# Side-chain swaps in a minibinder against an L-amino acid ligase domain

The site on this target, an L-amino acid ligase C-terminal domain-containing protein from Chloroflexota, posed a twofold chemical problem. A binder had to hydrogen-bond to an exposed strand while covering nonpolar surfaces bordered by charged residues. The starting design, a 73-residue minibinder, laid its first strand along that edge and its helix alongside. All structures and binding outcomes were computed, and none was measured.

Target sequence: MILRHAIGEEVQSVERDTYAAGVMMIPIPSAGMLKAVKGVEEAEAVPLITGVEITAQLHHLLVPLPEGASYLGFIFARGDTPEAVEEAIRQAHSRLHFEIRREIPVLSMR

Starting binder: MRVLEIMAFVRPGRPPVAYRRVRVKGRERILVLEEDSLKLPQIPEDDGISEEDLEKMIRAMLEAIEILRRRFQ

A model of the two together, with the target as the first chain:
């Protein structure tokens, strides 16, 4: 779907408000098996963050985009300006720690 | 190609925007998609990005905008 149509619910409440909002689709930084996720509470505590949602599953193999089709999760923020929102998201992301075993077993897909 | 980040924002008085930072052949590229723009992001052909991969990247950026819209509806 092409965004040139101004798609969606008419973006009613967001466009009429005086605030900014944002999301990061947390990218998978390297291929490997996800062993642990840490720092979620710390990320959620960053000012302006409205949610941190981890969607990746422990003990599953991670495949980075574009070969894969998934993310580690989402970070949402809302604030007065886009710059403040972006900074908050980046700070929250920096507090997340994904333990990925870099030396994954080589299987048929390799 | 390596996807470094995908972000989307809504801003007062502007259409939603998404951007995607990727690394291709050792160079970083920033793809920007504004919701009501007809301009599609472009990557030089010598970077080896297929039309299919470009389409997937654009679809992911649109997905980010939709996710954001649903969250703050």
């Amino acid at each position: 779907m092409i965004l040139r149509h101004a798609i969606g619910e008419e973006v009613q409440s967001v466009e009429r408000d005086t605030y900014a909002a944002g999301v990061m689709m947390i990218p998978i930084p390297s291929a490997g098996m996800l062993k642990a996720v840490k720092g979620v509470e710390e990320a959620e505590a960053v000012p302006l963050i409205t949610g941190v949602e981890i969607t990746a599953q422990l003990h599953h193999l991670l495949v980075p985009l574009p070969e894969g089709a998934s993310y580690l999760g989402f970070i949402f923020a809302r604030g007065d300006t886009p710059e403040a929102v972006e900074e908050a998201i980046r700070q929250a992301h920096s507090r997340l720690h994904f333990e990925i075993r870099r030396e994954i077993p080589v299987l048929s897909m390799r | 190609m390596r996807v470094l980040e995908i972000m989307a924002f809504v801003r007062p008085g502007r259409p939603p925007v998404a951007y995607r930072r990727v690394r291709v052949k050792g160079r970083e590229r920033i793809l920007v998609l504004e919701e009501d723009s007809l301009k599609l992001p472009q990557i030089p052909e010598d970077d080896g990005i297929s039309e299919e991969d470009l389409e997937k990247m654009i679809r992911a950026m649109l997905e980010a905008i939709e996710i954001l819209r649903r969250r703050f509806q």

Each mutant was compared with the parent, the best design up to that point. Residues belong to the binder unless assigned to the target.

## 1. Positions 4 and 68

The swaps were Leu4 to Asn and Leu68 to Lys. Strand residue Leu4 had grazed target Pro27, while helical Leu68 had rested on target Ala21, Gly22 and Val23. Predicted affinity fell sharply, and no reliable binding mode emerged. Burying a charge against that nonpolar patch may have been costly.

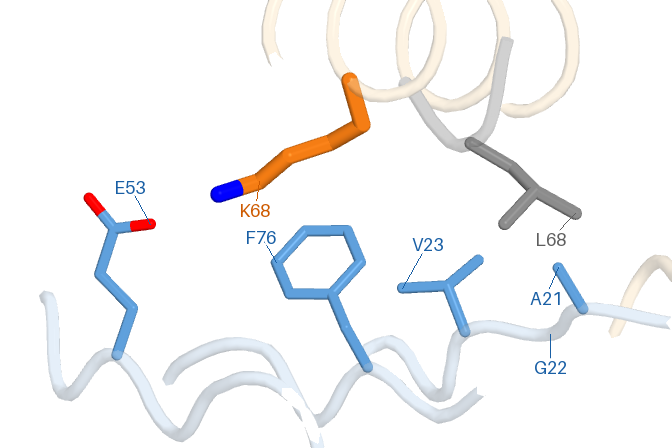
Leu68 to Lys, overlaid on the parent's pose near target Ala21, Gly22 and Val23, with the old side chain gray, the new orange and target residues blue. These views use one predicted model apiece and draw its polar contacts as dashes; the text counts only contacts that most of the models share.

## 2. Positions 38 and 71

Here Leu38 to Tyr, in a loop off the interface, was examined with Arg71 to Met. Helical Arg71 had touched target Phe76 and hydrogen-bonded to the backbone of target Thr50. Predicted binding was diminished. Met71 still met target Phe76 but could not donate that bond, which may explain why the pose shifted.

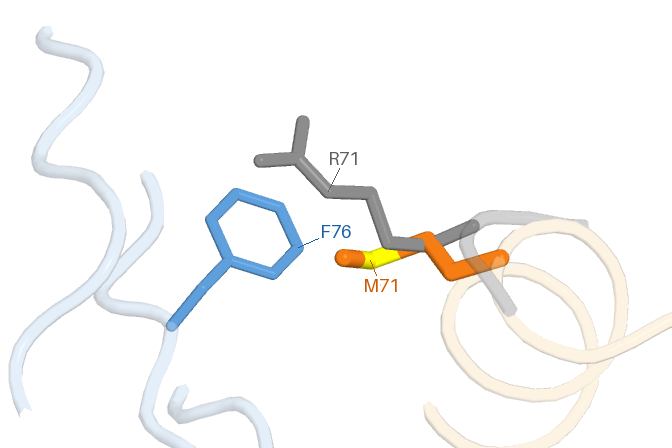
Arg71 to Met beside target Phe76, with the parent overlaid on the new pose.

## 3. Positions 10, 35 and 71

This mutant combined Val10 to Trp, Glu35 to Ser and Arg71 to Val. Val10 had both paired with and packed against target Ala21, Arg71 had held target Thr50 and Phe76, and Glu35 had no lasting contact. The mutant was expected to bind less well than the parent. Trp10 kept only the backbone bond, and Phe72 left target Thr50 and Phe76. Losing the arginine's hydrogen bond again probably contributed.

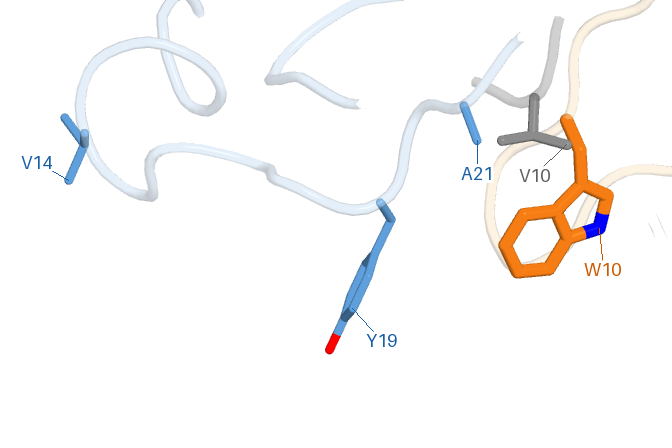
Val10 to Trp near target Val14, Tyr19 and Ala21.

## 4. Positions 2, 7 and 68

Arg2 to His accompanied Met7 to Asn and Leu68 to Tyr. On the strand, Arg2 had brushed target Pro29, Pro64 and Leu65, and Met7 had lain against target Met24 and Ile89. Leu68 had covered target Ala21 to Val23. The mutant badly underperformed the parent in predicted binding and had no credible pose. Asparagine may have been too polar, or tyrosine too bulky.

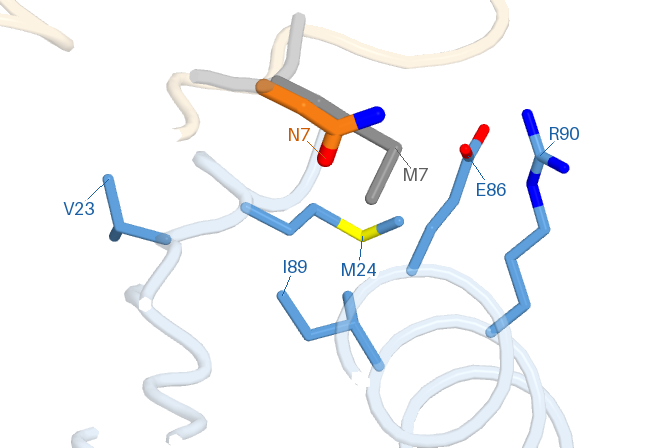
Met7 to Asn near target Met24, Ile89 and Arg90.

## 5. Positions 7, 35 and 68

Met7 to Asn and Leu68 to Phe altered the same two nonpolar contacts, alongside Glu35 to Arg in a loop. Computed affinity dropped steeply, again without a dependable pose. Removing tyrosine's hydroxyl brought no rescue, but the recurring Asn7 prevented blaming ring size alone.

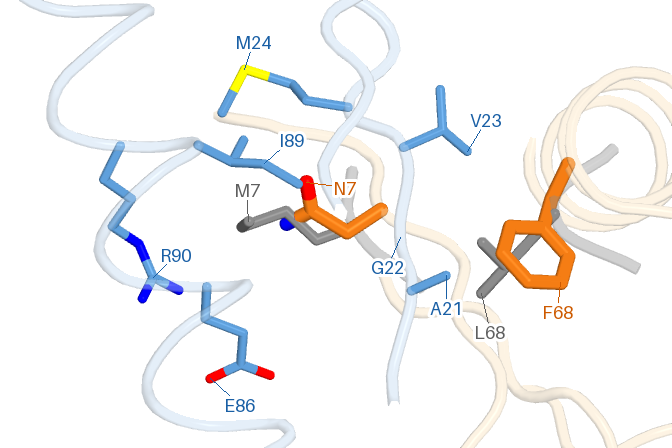
Leu68 to Phe and Met7 to Asn along target Ala21 to Met24.

## 6. Positions 6, 10 and 56

Ile6 to Val, Val10 to Leu and Lys56 to Ala were examined together. Ile6 had touched target Met25 and Tyr71, Val10 had touched target Ala21, and helical Lys56 had no persistent partner. Predicted binding was enhanced, and this mutant became the parent. Both strand positions kept their backbone bonds, Val6 lost target Tyr71, and Pro12 gained target Ala20. The strand may have seated better, though no single swap could be credited.

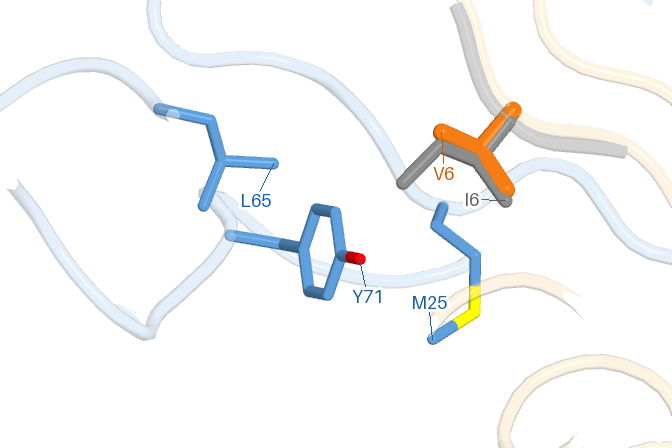
Ile6 to Val near target Met25, Leu65 and Tyr71.

## 7. Positions 7, 13 and 73

The swaps were Met7 to Phe, Gly13 to Leu and Gln73 to Asp. Met7 had contacted target Met24, Glu86 and Ile89, loop residue Gly13 had skimmed target Asp17, and terminal Gln73 had been free. The mutant was expected to trail the parent by far and could not be placed reliably. A rigid ring may have fitted poorly where flexible methionine lay.

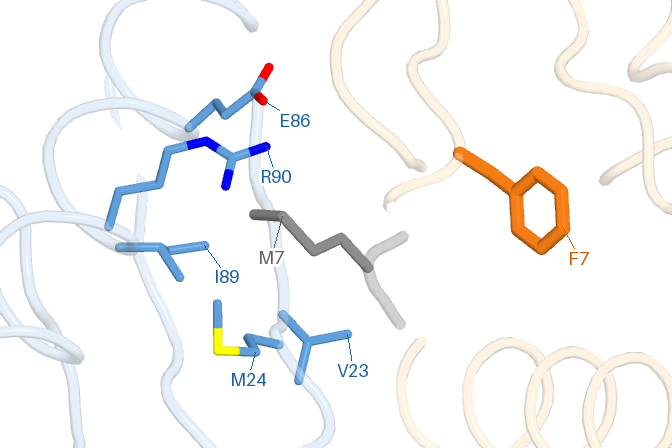
Met7 to Phe, overlaid on the parent's pose near target Met24, Glu86 and Ile89.

## 8. Positions 10, 63 and 68

Leu10 to Pro joined Glu63 to Lys and Leu68 to Ile. Leu10 had paired with target Ala21 and Leu68 had covered target Ala21 to Val23, while helical Glu63 had no lasting contact in this parent. Modelled binding fell far below the parent's, with no convincing pose. Proline lacks a backbone NH and probably broke the strand pairing, obscuring any effect of Ile68.

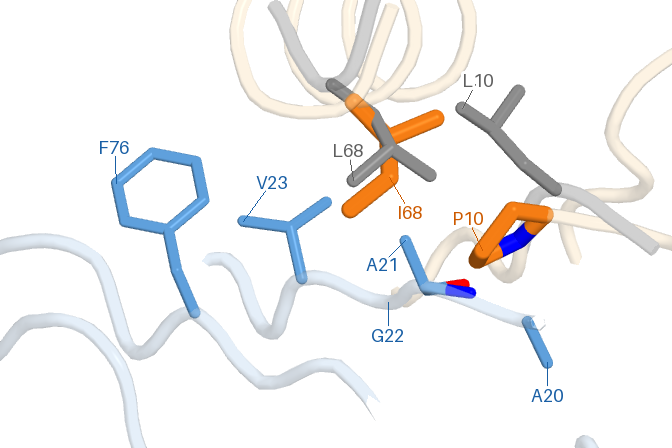
Leu68 to Ile and Leu10 to Pro, overlaid on the parent's pose along target Ala20 to Val23.

## 9. Positions 10, 12 and 19

This mutant carried Leu10 to Ile, Pro12 to Phe and Tyr19 to His. Leu10 had packed against target Ala21 and Pro12 against target Thr18, Tyr19 and Ala20. The binder's own Tyr19, on its second strand, no longer had a stable contact. Predicted affinity moved downward. Ile10 kept only its backbone bond and Phe12 met target Val14 instead, suggesting a looser fit at the strand's end.

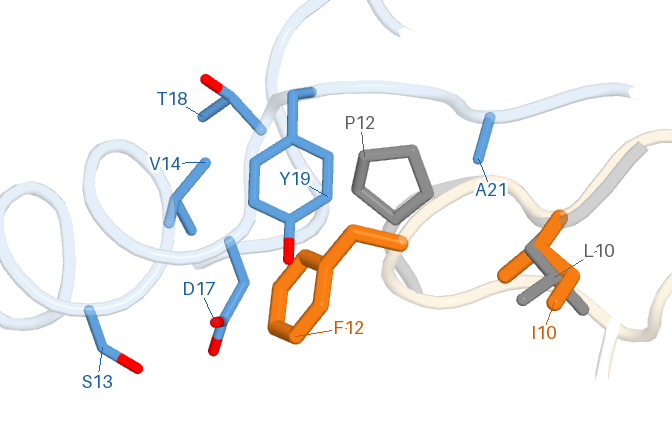
Pro12 to Phe and Leu10 to Ile near target Val14, Tyr19 and Ala21, with the parent overlaid on the new pose.

## 10. Positions 11 and 67

Here Arg11 to Val was paired with Ile67 to Val. Loop residue Arg11 had touched target Pro82, and helical Ile67 had touched target Met25, Phe74 and Phe76. Computed binding was weakened. Both valines kept those partners and Val11 added target Ala20, but Leu10, Pro12 and Phe72 lost packing against target Ala21, Ala20 and Thr50, respectively. Val11 may have displaced its neighbors.

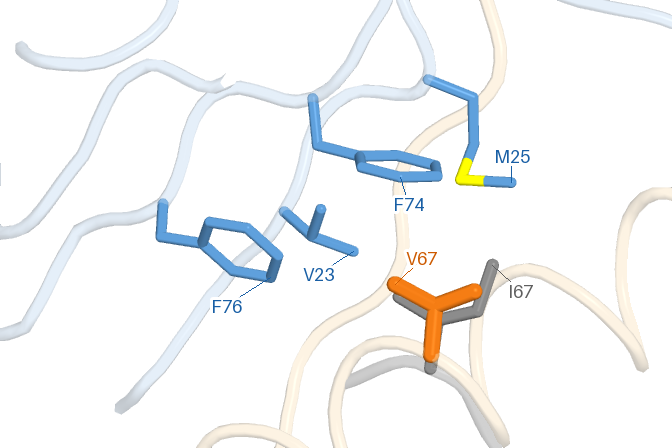
Ile67 to Val near target Met25, Phe74 and Phe76.

## 11. Positions 30, 38 and 68

Ile30 to Leu and Leu38 to Gly, both off the interface, accompanied Leu68 to Val over target Ala21 to Val23. The mutant was expected to outbind the parent and replaced it. Val68 retained all three contacts. A smaller side chain may have suited this shallow surface, although the contacts did not explain the gain.

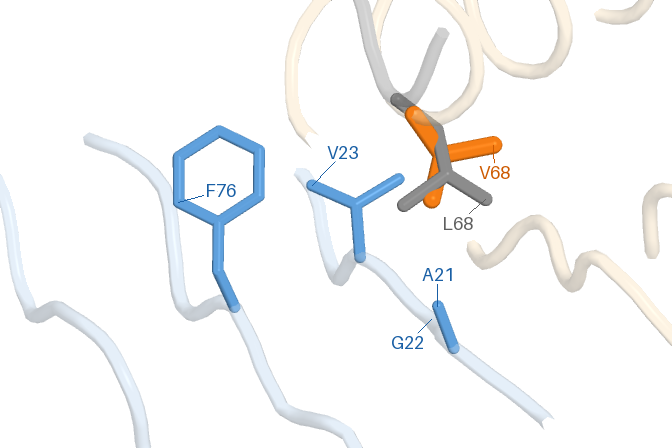
Leu68 to Val near target Ala21, Gly22 and Val23.

## 12. Positions 7, 9 and 68

The swaps were Met7 to Tyr, Phe9 to Ser and Val68 to His. Met7 had touched target Met24, Glu86 and Arg90, Phe9 target Gly22, Val85 and Glu86, and Val68 target Ala21 to Val23. The mutant greatly underperformed in predicted binding, yielding no trustworthy pose. Adding polar groups at three packed positions probably undermined the interface core.

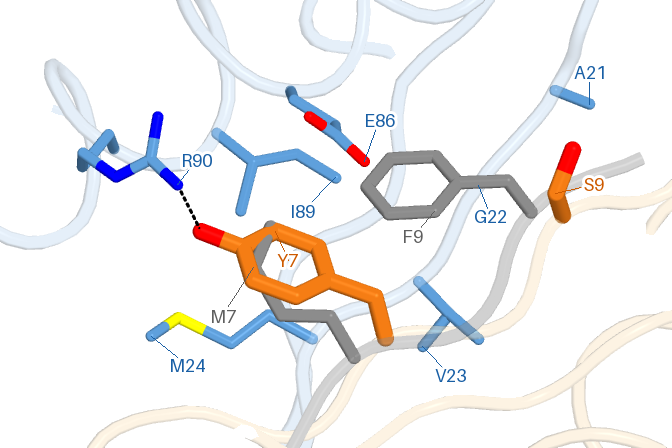
Met7 to Tyr and Phe9 to Ser near target Gly22, Met24 and Glu86.

## 13. Positions 42 and 67

Gln42 to Thr, in a loop without target contacts, came with Ile67 to Val against target Met25, Phe74 and Phe76. Predicted affinity moved upward, making this the parent. Val67 kept all three partners, leaving the gain unexplained. The result suggested that Val11 had been the liability in mutant 10, although the parents differed.

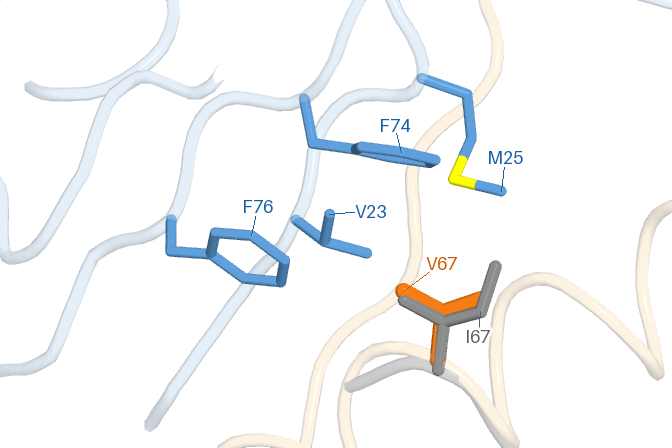
Ile67 to Val beside target Val23, Met25, Phe74 and Phe76.

## 14. Positions 11, 43 and 69

Arg11 to Val, at the contact with target Pro82, was examined with Ile43 to Val and Arg69 to Lys, both off the interface. Modelled binding was diminished. Val11 still reached target Pro82, but Leu10 and Pro12 again lost packing, and Phe72 lost a backbone hydrogen bond with target Tyr19. Branching near the backbone may have distorted the loop.

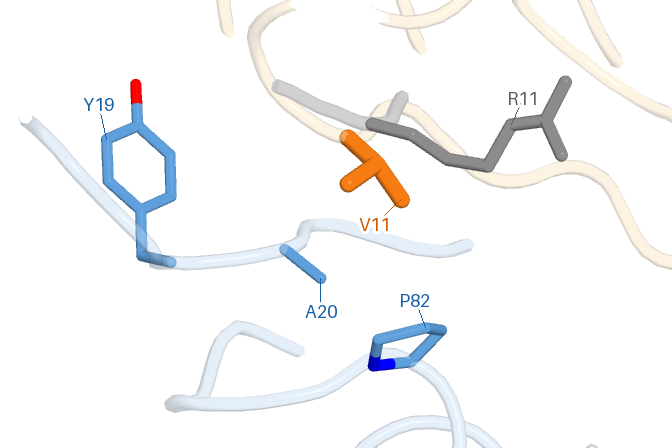
Arg11 to Val near target Tyr19, Ala20 and Pro82, with the parent overlaid on the new pose.

## 15. Positions 11, 55 and 69

Arg11 to Val, beside target Pro82, and Arg69 to Lys recurred with Glu55 to Arg, at a noncontacting helix position. The mutant was expected to underperform the parent. The same Leu10 and Pro12 contacts vanished, implicating Val11, the only swap common to mutants 10, 14 and 15.

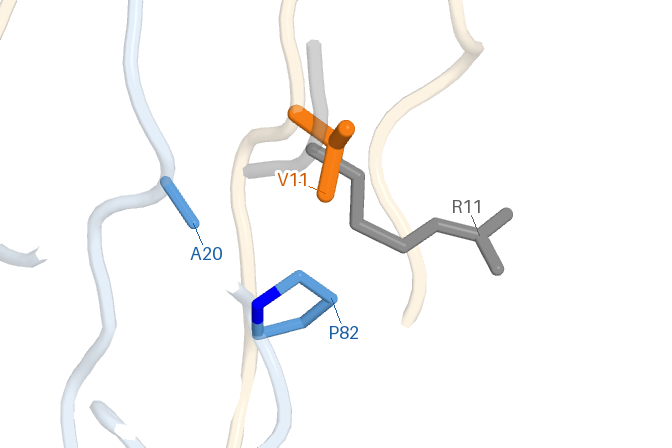
Arg11 to Val beside target Ala20 and Pro82.

## 16. Positions 6, 22 and 68

Val6 to Ile and Val68 to Leu restored two starting residues, alongside Val22 to Leu on the second strand, off the interface. Val6 had touched target Met25 and Tyr71, and Val68 target Ala21 to Val23. The mutant fell behind the parent in predicted binding. Both larger residues kept those contacts, but Val67 lost target Met25, and Met7 traded target Arg90 for Ile89. The added bulk may have pushed the helix outward.

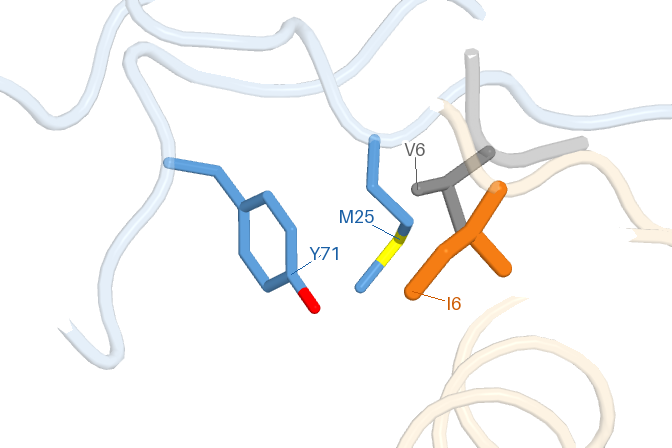
Val6 to Ile near target Met25 and Tyr71.

## The final design and what the target favored

Mutant 13 was the best design, with a confidently modelled interface and far better predicted binding than the start. It carried Val6, Leu10, Leu30, Gly38, Thr42, Ala56, Val67 and Val68.

Final binder: MRVLEVMAFLRPGRPPVAYRRVRVKGRERLLVLEEDSGKLPTIPEDDGISEEDLEAMIRAMLEAIEVVRRRFQ

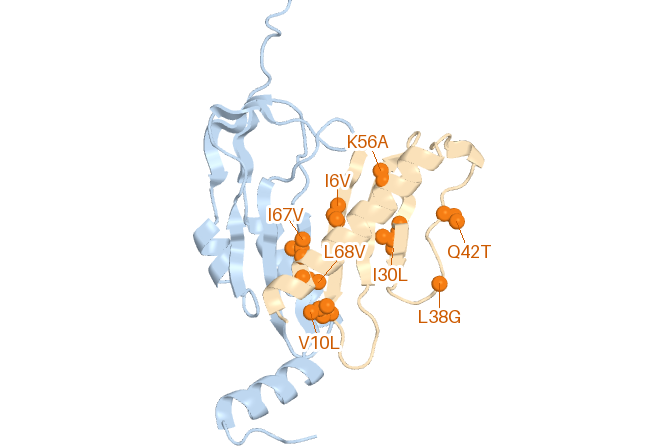
The final complex, with the target pale blue, the binder pale orange and side chains that differ from the start as orange spheres.

The predictions favored a strand whose positions 6, 8 and 10 paired with target Met25, Val23 and Ala21. Its preferred side chains were compact Val6, flexible Met7, aromatic Phe9 and aliphatic Leu10, followed by Arg11 and Pro12. On the helix, they favored valines at 67 and 68, with Phe72 retained and Arg71 bonding to target Thr50 and Glu53. Salt bridges from Arg2 to target Glu67 and from Glu5 to target Arg90 lined the rim.

Because swaps always came in groups, individual preferences remained inferences. The predictions argued against charged or aromatic residues at 68, asparagine or rings at 7, proline at 10, valine at 11, and giving up the hydrogen bond at 71.